Interviewer: The target is an HTH marR-type domain-containing protein from Oscillospiraceae.

Target sequence: MLKVDRFGPVFKQIHDALEKNANSLLRADDLTMAQVHLLFLLEESPDGCYSLKELERRLRVAQSTMVGVVKRSAQKGFVECYGDPHDKRVKHVRITPEGRRICAAAQKHMGESEERFLKGISPAERALFLELLYKVLRNLS

Starting binder: SDLSIKQLLKMLKNFLEYIKELYRNGADHFTIYTAFSAFKVTLRALIEELKKNGNYSADDKRELRRLLREFERVLKRNGSFGGLRRLLRELER

This is the structural model for those sequences.
Amino acid sequence: MLKVDRFGPVFKQIHDALEKNANSLLRADDLTMAQVHLLFLLEESPDGCYSLKELERRLRVAQSTMVGVVKRSAQKGFVECYGDPHDKRVKHVRITPEGRRICAAAQKHMGESEERFLKGISPAERALFLELLYKVLRNLS
Amino acid sequence: SDLSIKQLLKMLKNFLEYIKELYRNGADHFTIYTAFSAFKVTLRALIEELKKNGNYSADDKRELRRLLREFERVLKRNGSFGGLRRLLRELER
Repeated sequence: MLKVDRFGPVFKQIHDALEKNANSLLRADDLTMAQVHLLFLLEESPDGCYSLKELERRLRVAQSTMVGVVKRSAQKGFVECYGDPHDKRVKHVRITPEGRRICAAAQKHMGESEERFLKGISPAERALFLELLYKVLRNLS
Repeated sequence: SDLSIKQLLKMLKNFLEYIKELYRNGADHFTIYTAFSAFKVTLRALIEELKKNGNYSADDKRELRRLLREFERVLKRNGSFGGLRRLLRELER
């Protein structure tokens, strides 16, 4: 198992370090990664809104998971929920101004973190690095 | 100088085809978003190389334009991603 110097152990060490860094960053903003994904998705929609079903589909999470994330996000004032005026079975989720603000702050902090751990790597090196990483990812998928 | 314009164009094409595959396979939003981000990183590297090297072929320019049009169609079909339209406008200048 551990008798060779292989890329697998390096990937695991990088993953563990990135996970620790991300958890620390999100805790400072009082966010979970699930909330970040929800807010990023809503921010990219033209009117800041998706139905609950659309969120489940796009994020590929179970309904109960999505309901929980939305509820917690609403409790913090990041989103608001309302029923569709023409179909009561449809629930809509819309990002609020505070949700947009915390989303922008999270994006900024994540960008700053990325610049820190990529320090000393040129734009061309970063592009090649990503290309190679995606080749590996596709081979594993 | 580490990567040629042709290599960067090929990398852009590879990412675009991968993004299209992700949509066809029903990948989650964040998986697709990160692939778009990788496309953006590669595109920025290409912009930097084009600024350093004013001597690029008409074929390369045509291929870049083709890739960007294809990418825009993917965005229209599947929704926009923040910041990418701004970057595309930068390149058209």

All structures and outcomes here are a model's predictions, unverified by measurement.

The first candidate has alanine in place of the binder's Glu21, glutamine in place of His29 and leucine in place of Ala35. What happens?

Designer: It is far less likely to bind, by the model. In the parent, Glu21 forms a salt bridge with the target's Arg138, His29 hydrogen-bonds to Glu44, and Ala35's backbone bonds to Tyr134. The candidate has no reliable placement, so the swaps can't be judged separately.

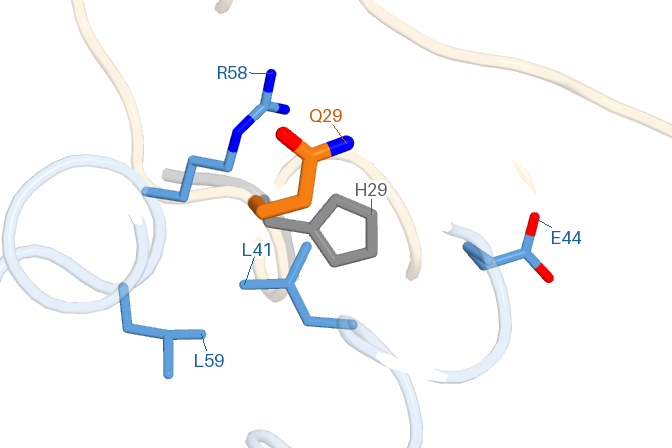
Glutamine in place of His29 near Leu41, Glu44, Arg58 and Leu59, with old side chains gray, new ones orange and target residues blue. The close-ups each come from a single predicted structure, whose polar contacts are dashed; the description keeps to bonds found in a majority of the models.

Interviewer: What about histidine in place of Asn14, proline in place of Ala27 and asparagine in place of Asp28?

Designer: The modelled interaction gets much weaker, again without a trustworthy pose. Asn14 had hydrogen-bonded to the target's Glu131, while the two loop residues lay by its Arg60. Removing negative charge beside an arginine could hurt, as could stiffening the loop there.

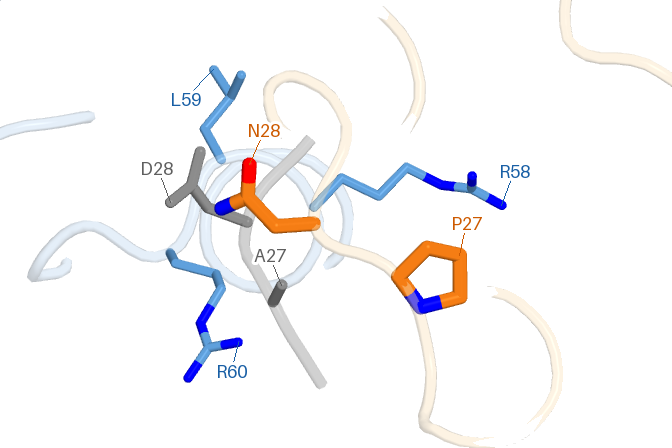
Asparagine in place of Asp28 and proline in place of Ala27, near the target's Arg58, Leu59 and Arg60.

Interviewer: And phenylalanine in place of Asn14, with isoleucine in place of Ala27?

Designer: Binding is far less likely, by the model, which cannot settle on a pose. Phenylalanine's side chain can't replace asparagine's hydrogen bond to the target's Glu131, though the bulkier loop residue may also matter.

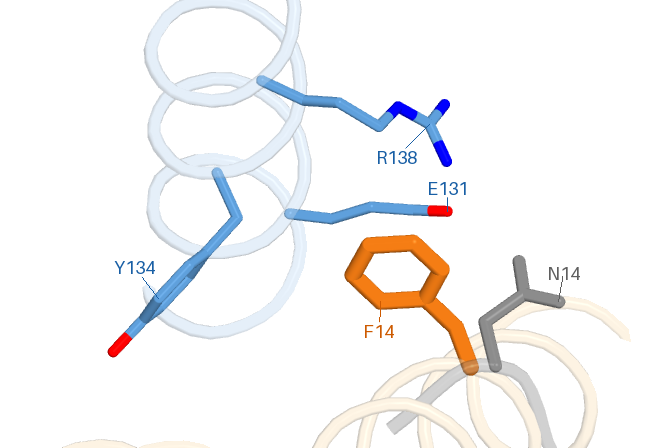
Phenylalanine in place of Asn14, near the target's Glu131, Tyr134 and Arg138.

Interviewer: Next come phenylalanine in place of His29, methionine in place of Ser80 and alanine in place of Phe81.

Designer: The modelled interaction gets stronger, and this becomes the parent. Phe29, in the second helix, gives up histidine's hydrogen bond but packs against the target's Phe40, Leu41, Glu44 and Leu59, keeping the backbone bond to Arg58. That largely greasy patch plausibly suits a nonpolar ring. Meanwhile the binder's Met80, Ala81, Gly83 and Arg86 engage Glu44, so the credit may be shared.

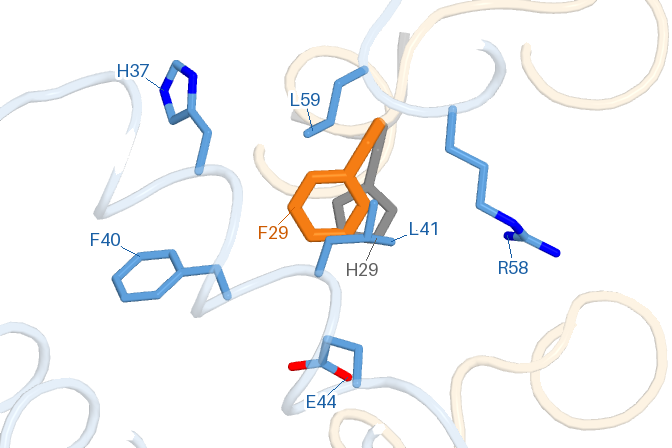
Phenylalanine in place of His29, among the target's His37, Phe40, Leu41, Glu44, Arg58 and Leu59.

Interviewer: In the first helix, how about tyrosine in place of Phe15 and methionine in place of Glu21?

Designer: By the model, that is less likely to bind. Phe15 rested against the target's Leu130, Glu131 and Tyr134. Tyrosine bonds to Glu131's backbone but leaves Leu130, and uncharged Met21 loses the salt bridge to Arg138. The new bond apparently doesn't compensate.

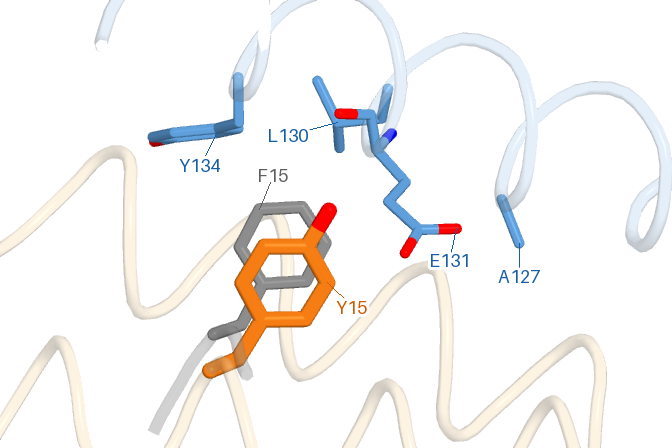
Tyrosine in place of Phe15, beside the target's Ala127, Leu130, Glu131 and Tyr134.

Interviewer: Suppose we take isoleucine in place of Tyr33 and serine in place of Gly79.

Designer: The modelled interaction is essentially unchanged, so the parent stays. Isoleucine loses tyrosine's packing on the target's Phe40 and Glu44, and position 79 still only grazes the surface. The binder's Gly83 and Arg86 also release Glu44. The contacts don't explain why these losses cost so little.

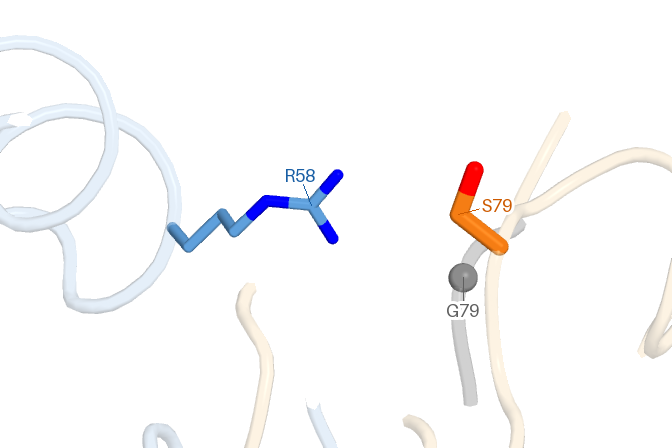
Serine in place of Gly79, shown with the target's Arg58.

Interviewer: What do tryptophan in place of Gly26 and arginine in place of Gly82 do?

Designer: The candidate is about as likely to bind, by the model, and isn't kept. Trp26 retains the backbone bond to the target's Arg60 and adds packing on Arg57, but Arg82 brings positive charge near the target's Arg100. Gain and repulsion may cancel.

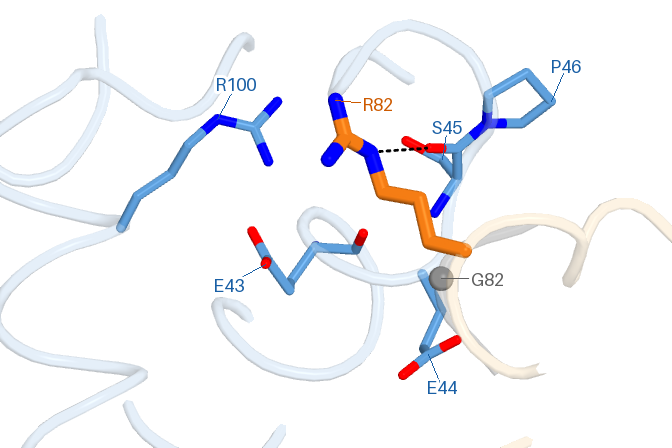
Arginine in place of Gly82, near the target's Glu43, Glu44, Ser45, Pro46 and Arg100.

Interviewer: And phenylalanine in place of Tyr18, with leucine in place of Val41?

Designer: Those weaken the modelled interaction. Phe18 lies against the target's Tyr134 and Arg138 just as tyrosine did. Valine, in the second helix, touched Arg126 and Leu130, whereas leucine keeps only Arg126. That hints at a poorer fit, though the missing hydroxyl could contribute.

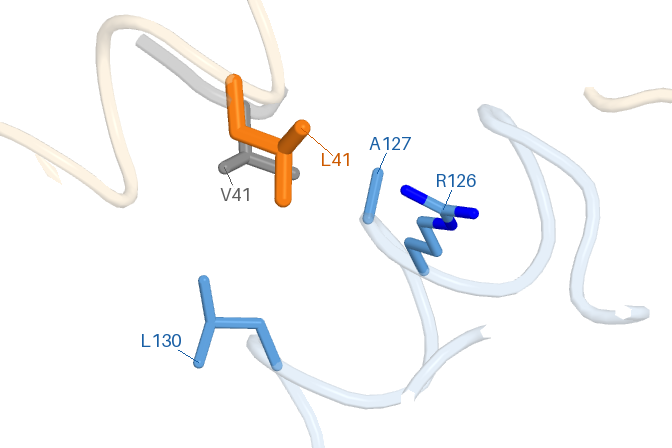
Leucine in place of Val41, near the target's Arg126, Ala127 and Leu130.

Interviewer: In the loop after the first helix, consider aspartate in place of Gly26 and proline in place of Asp28.

Designer: This candidate is more likely to bind, by the model, and is the new parent. Asp26 keeps glycine's backbone bond to the target's Arg60 and adds salt bridges to Arg57 and Arg60, a natural match for this positive patch. Pro28 leans on Arg60 as aspartate did, and may steady the loop.

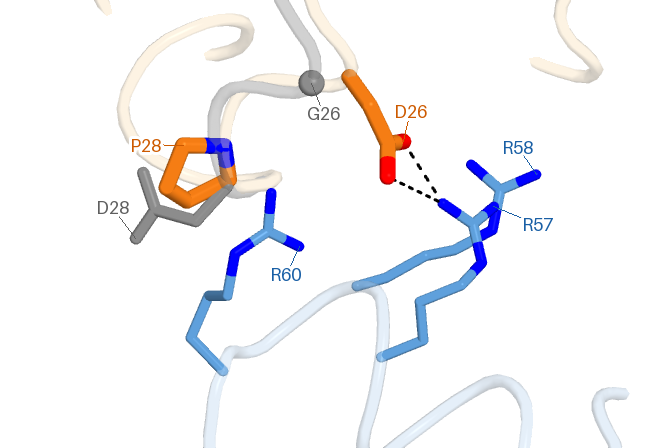
Aspartate in place of Gly26 and proline in place of Asp28, by the target's Arg57, Arg58 and Arg60.

Interviewer: What about tyrosine in place of Leu16 and arginine in place of Gly83?

Designer: The modelled interaction strengthens, and both carry forward. Gly83, in the fourth helix, offered the target's Glu44 only a backbone bond, while arginine packs against it and pairs with its charge. Position 16 makes no lasting contact either way, so arginine is the likelier cause, although the first helix also gains contact with the target's Leu128 and Glu131.

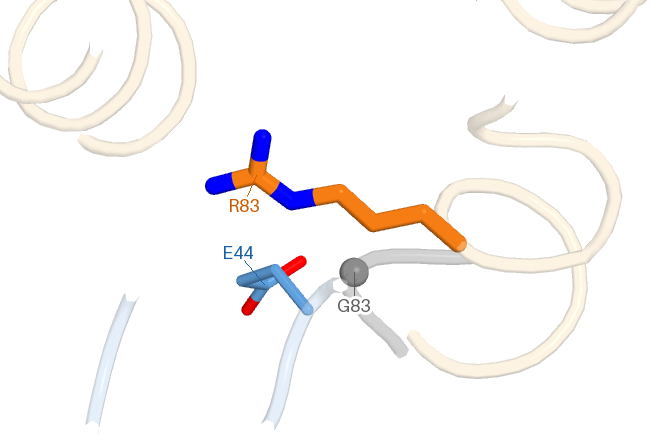
Arginine in place of Gly83, beside the target's Glu44.

Interviewer: Now take tryptophan in place of Ala27, histidine in place of Tyr33 and methionine in place of Val41.

Designer: By the model, binding becomes much less likely. Trp27 only brushes the target despite its size. His33 stays on the target's Phe40 and hydrogen-bonds to Glu44, while Met41 keeps Leu130 but loses Arg126. These modest shifts don't fully explain so large a drop.

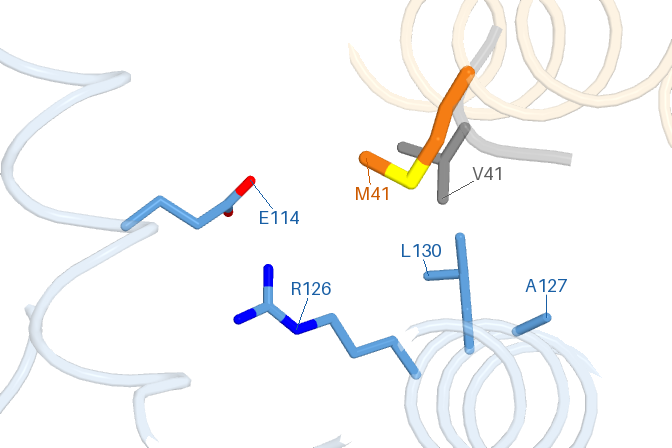
Methionine in place of Val41, near the target's Glu114, Arg126, Ala127 and Leu130.

Interviewer: How do tyrosine in place of Pro28 and glutamate in place of Phe29 fare?

Designer: The modelled interaction is far weaker. Tyr28 adds contact with the target's His37 and Leu59, and Glu29 forms a salt bridge with Arg58. But the ring's packing on Phe40, Glu44 and Leu59 is gone, and a charge in that greasy patch is probably costly.

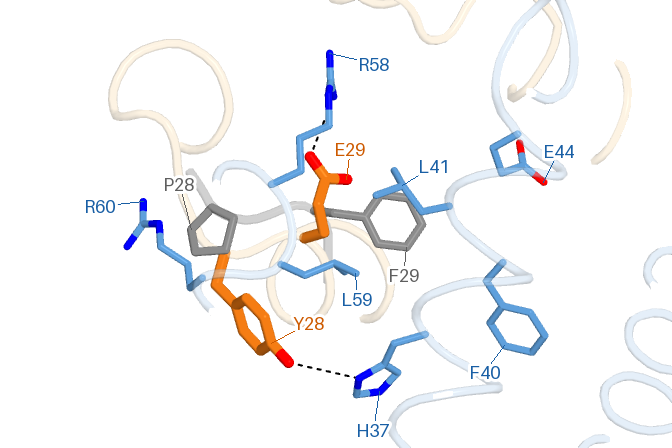
Glutamate in place of Phe29 and tyrosine in place of Pro28, near the target's His37, Phe40, Leu41, Glu44 and Arg58 to Arg60.

Interviewer: Then aspartate in place of Glu21, isoleucine in place of Phe29, leucine in place of Phe30 and isoleucine in place of Thr42?

Designer: That is much less likely to bind, by the model. Ile29 holds the target's Leu41 and Arg58 but misses Phe40, Glu44 and Leu59, suggesting that greasiness alone isn't enough. Leu30 still meets His37, Ile42 still meets Ala127, and neither acid at position 21 has a stable partner here. The first helix loses contacts too, so the cause is uncertain.

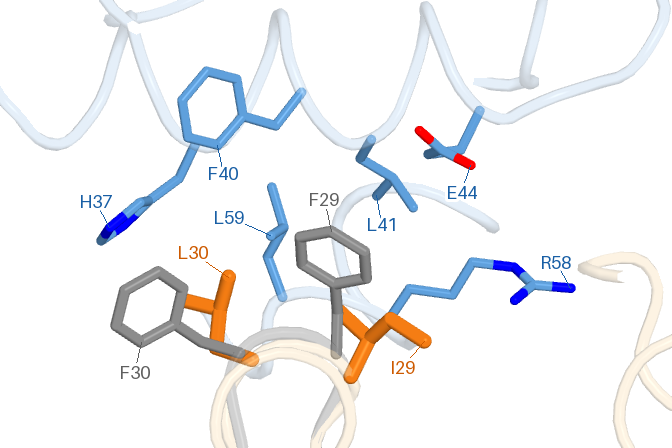
Isoleucine in place of Phe29 and leucine in place of Phe30, near the target's His37, Phe40, Leu41, Glu44, Arg58 and Leu59.

Interviewer: What about histidine in place of Ser1, tyrosine in place of Pro28 and tyrosine in place of Phe29?

Designer: The modelled interaction gets weaker. Position 1 stays clear of the target, and Tyr28 adds packing on its Leu59. Tyr29 hydrogen-bonds to Glu44 and Phe40's backbone but loses Arg58 and Leu59. Satisfying the hydroxyl may pull the ring out of position.

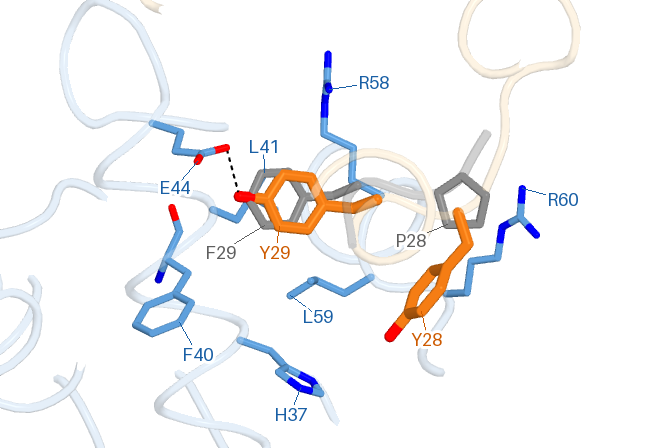
Tyrosine in place of both Phe29 and Pro28, near the target's His37, Phe40, Leu41, Glu44 and Arg58 to Arg60.

Interviewer: And valine in place of Pro28, with glycine in place of Ala35?

Designer: Binding is less likely, by the model. Val28 touches the target's Leu59 as well as Arg60, but Gly35 loses alanine's backbone bond to Tyr134. Both swaps add flexibility, which could loosen the loop and second helix.

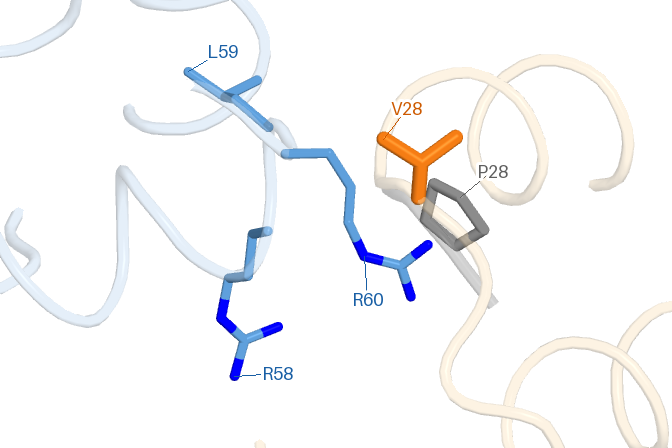
Valine in place of Pro28, beside the target's Arg58, Leu59 and Arg60.

Interviewer: Consider leucine in place of Ser4, valine in place of Met11, and methionine in place of both Phe30 and Phe36.

Designer: These give a stronger modelled interaction and a new parent. Leu4 packs on the target's Ala124, where serine had no steady contact. The shorter Val11 keeps only Glu131, but the binder's Gln7 takes over Leu128. Flexible Met30 reaches the target's Phe40 as well as His37, and Met36 stays off the interface. The binder's Tyr33 also bonds to Gln107. Better packing seems plausible, though no swap is isolated.

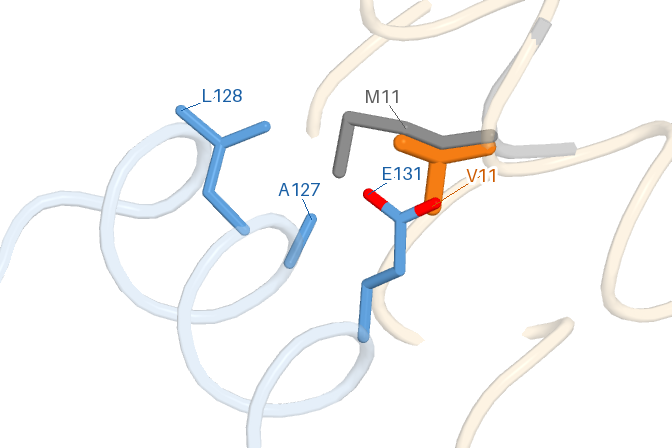
Valine in place of Met11, near the target's Ala127, Leu128 and Glu131.

Interviewer: What of leucine in place of Phe29 and isoleucine in place of Val41?

Designer: The modelled interaction weakens sharply. Leu29 still touches the target's Leu41 and Arg58, but loses Phe40, Glu44, Leu59 and the backbone bond. Ile41 keeps Leu130 and loses Arg126. Both remain nonpolar, so shape is the probable issue.

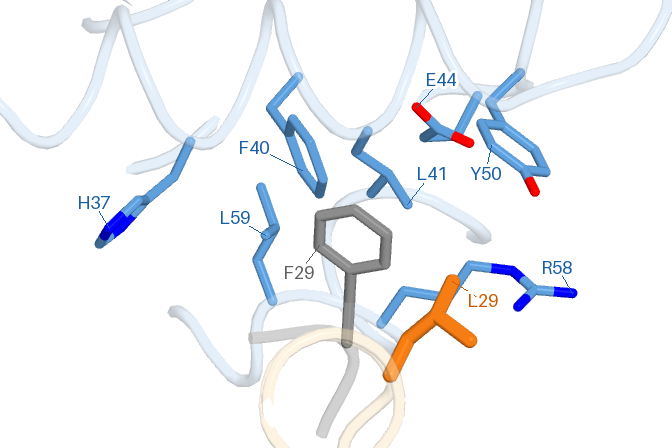
Leucine in place of Phe29, among the target's His37, Phe40, Leu41, Glu44, Tyr50, Arg58 and Leu59.

Interviewer: Which design is best overall?

Designer: The parent that introduced Leu4, Val11, Met30 and Met36. It also carries Tyr16, Asp26, Pro28, Phe29, Met80, Ala81 and Arg83. By the model, it is far more likely to bind than the starting design, and its interface is confidently predicted.

Final binder: SDLLIKQLLKVLKNFYEYIKELYRNDAPFMTIYTAMSAFKVTLRALIEELKKNGNYSADDKRELRRLLREFERVLKRNGMAGRLRRLLRELER

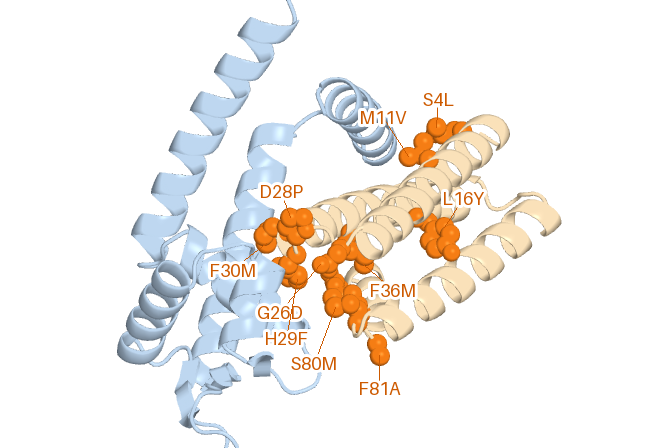
The whole final complex, with the target pale blue, the binder pale orange and side chains that differ from the start as orange spheres.

Interviewer: So what does this target want from a binder?

Designer: The predictions favor phenylalanine at binder position 29, against the target's Phe40, Leu41 and Leu59, with Met30 alongside. They favor matched charges around it: Asp26 for the target's Arg57 and Arg60, and Arg83 and Arg86 for its Glu44.

Along the target's last helix, they favor nonpolar packing from the binder's Leu4, Phe15 and compact Val41, with Tyr18 against the target's Tyr134, Asn14 bonding to its Glu131 and Glu21 pairing with its Arg138.

They argue against polar or aliphatic replacements for Phe29, anything larger than valine at 41, and replacing the binder's Asn14, Ala27, Pro28 or Ala35. Those swaps always came with others, so each warning is an inference.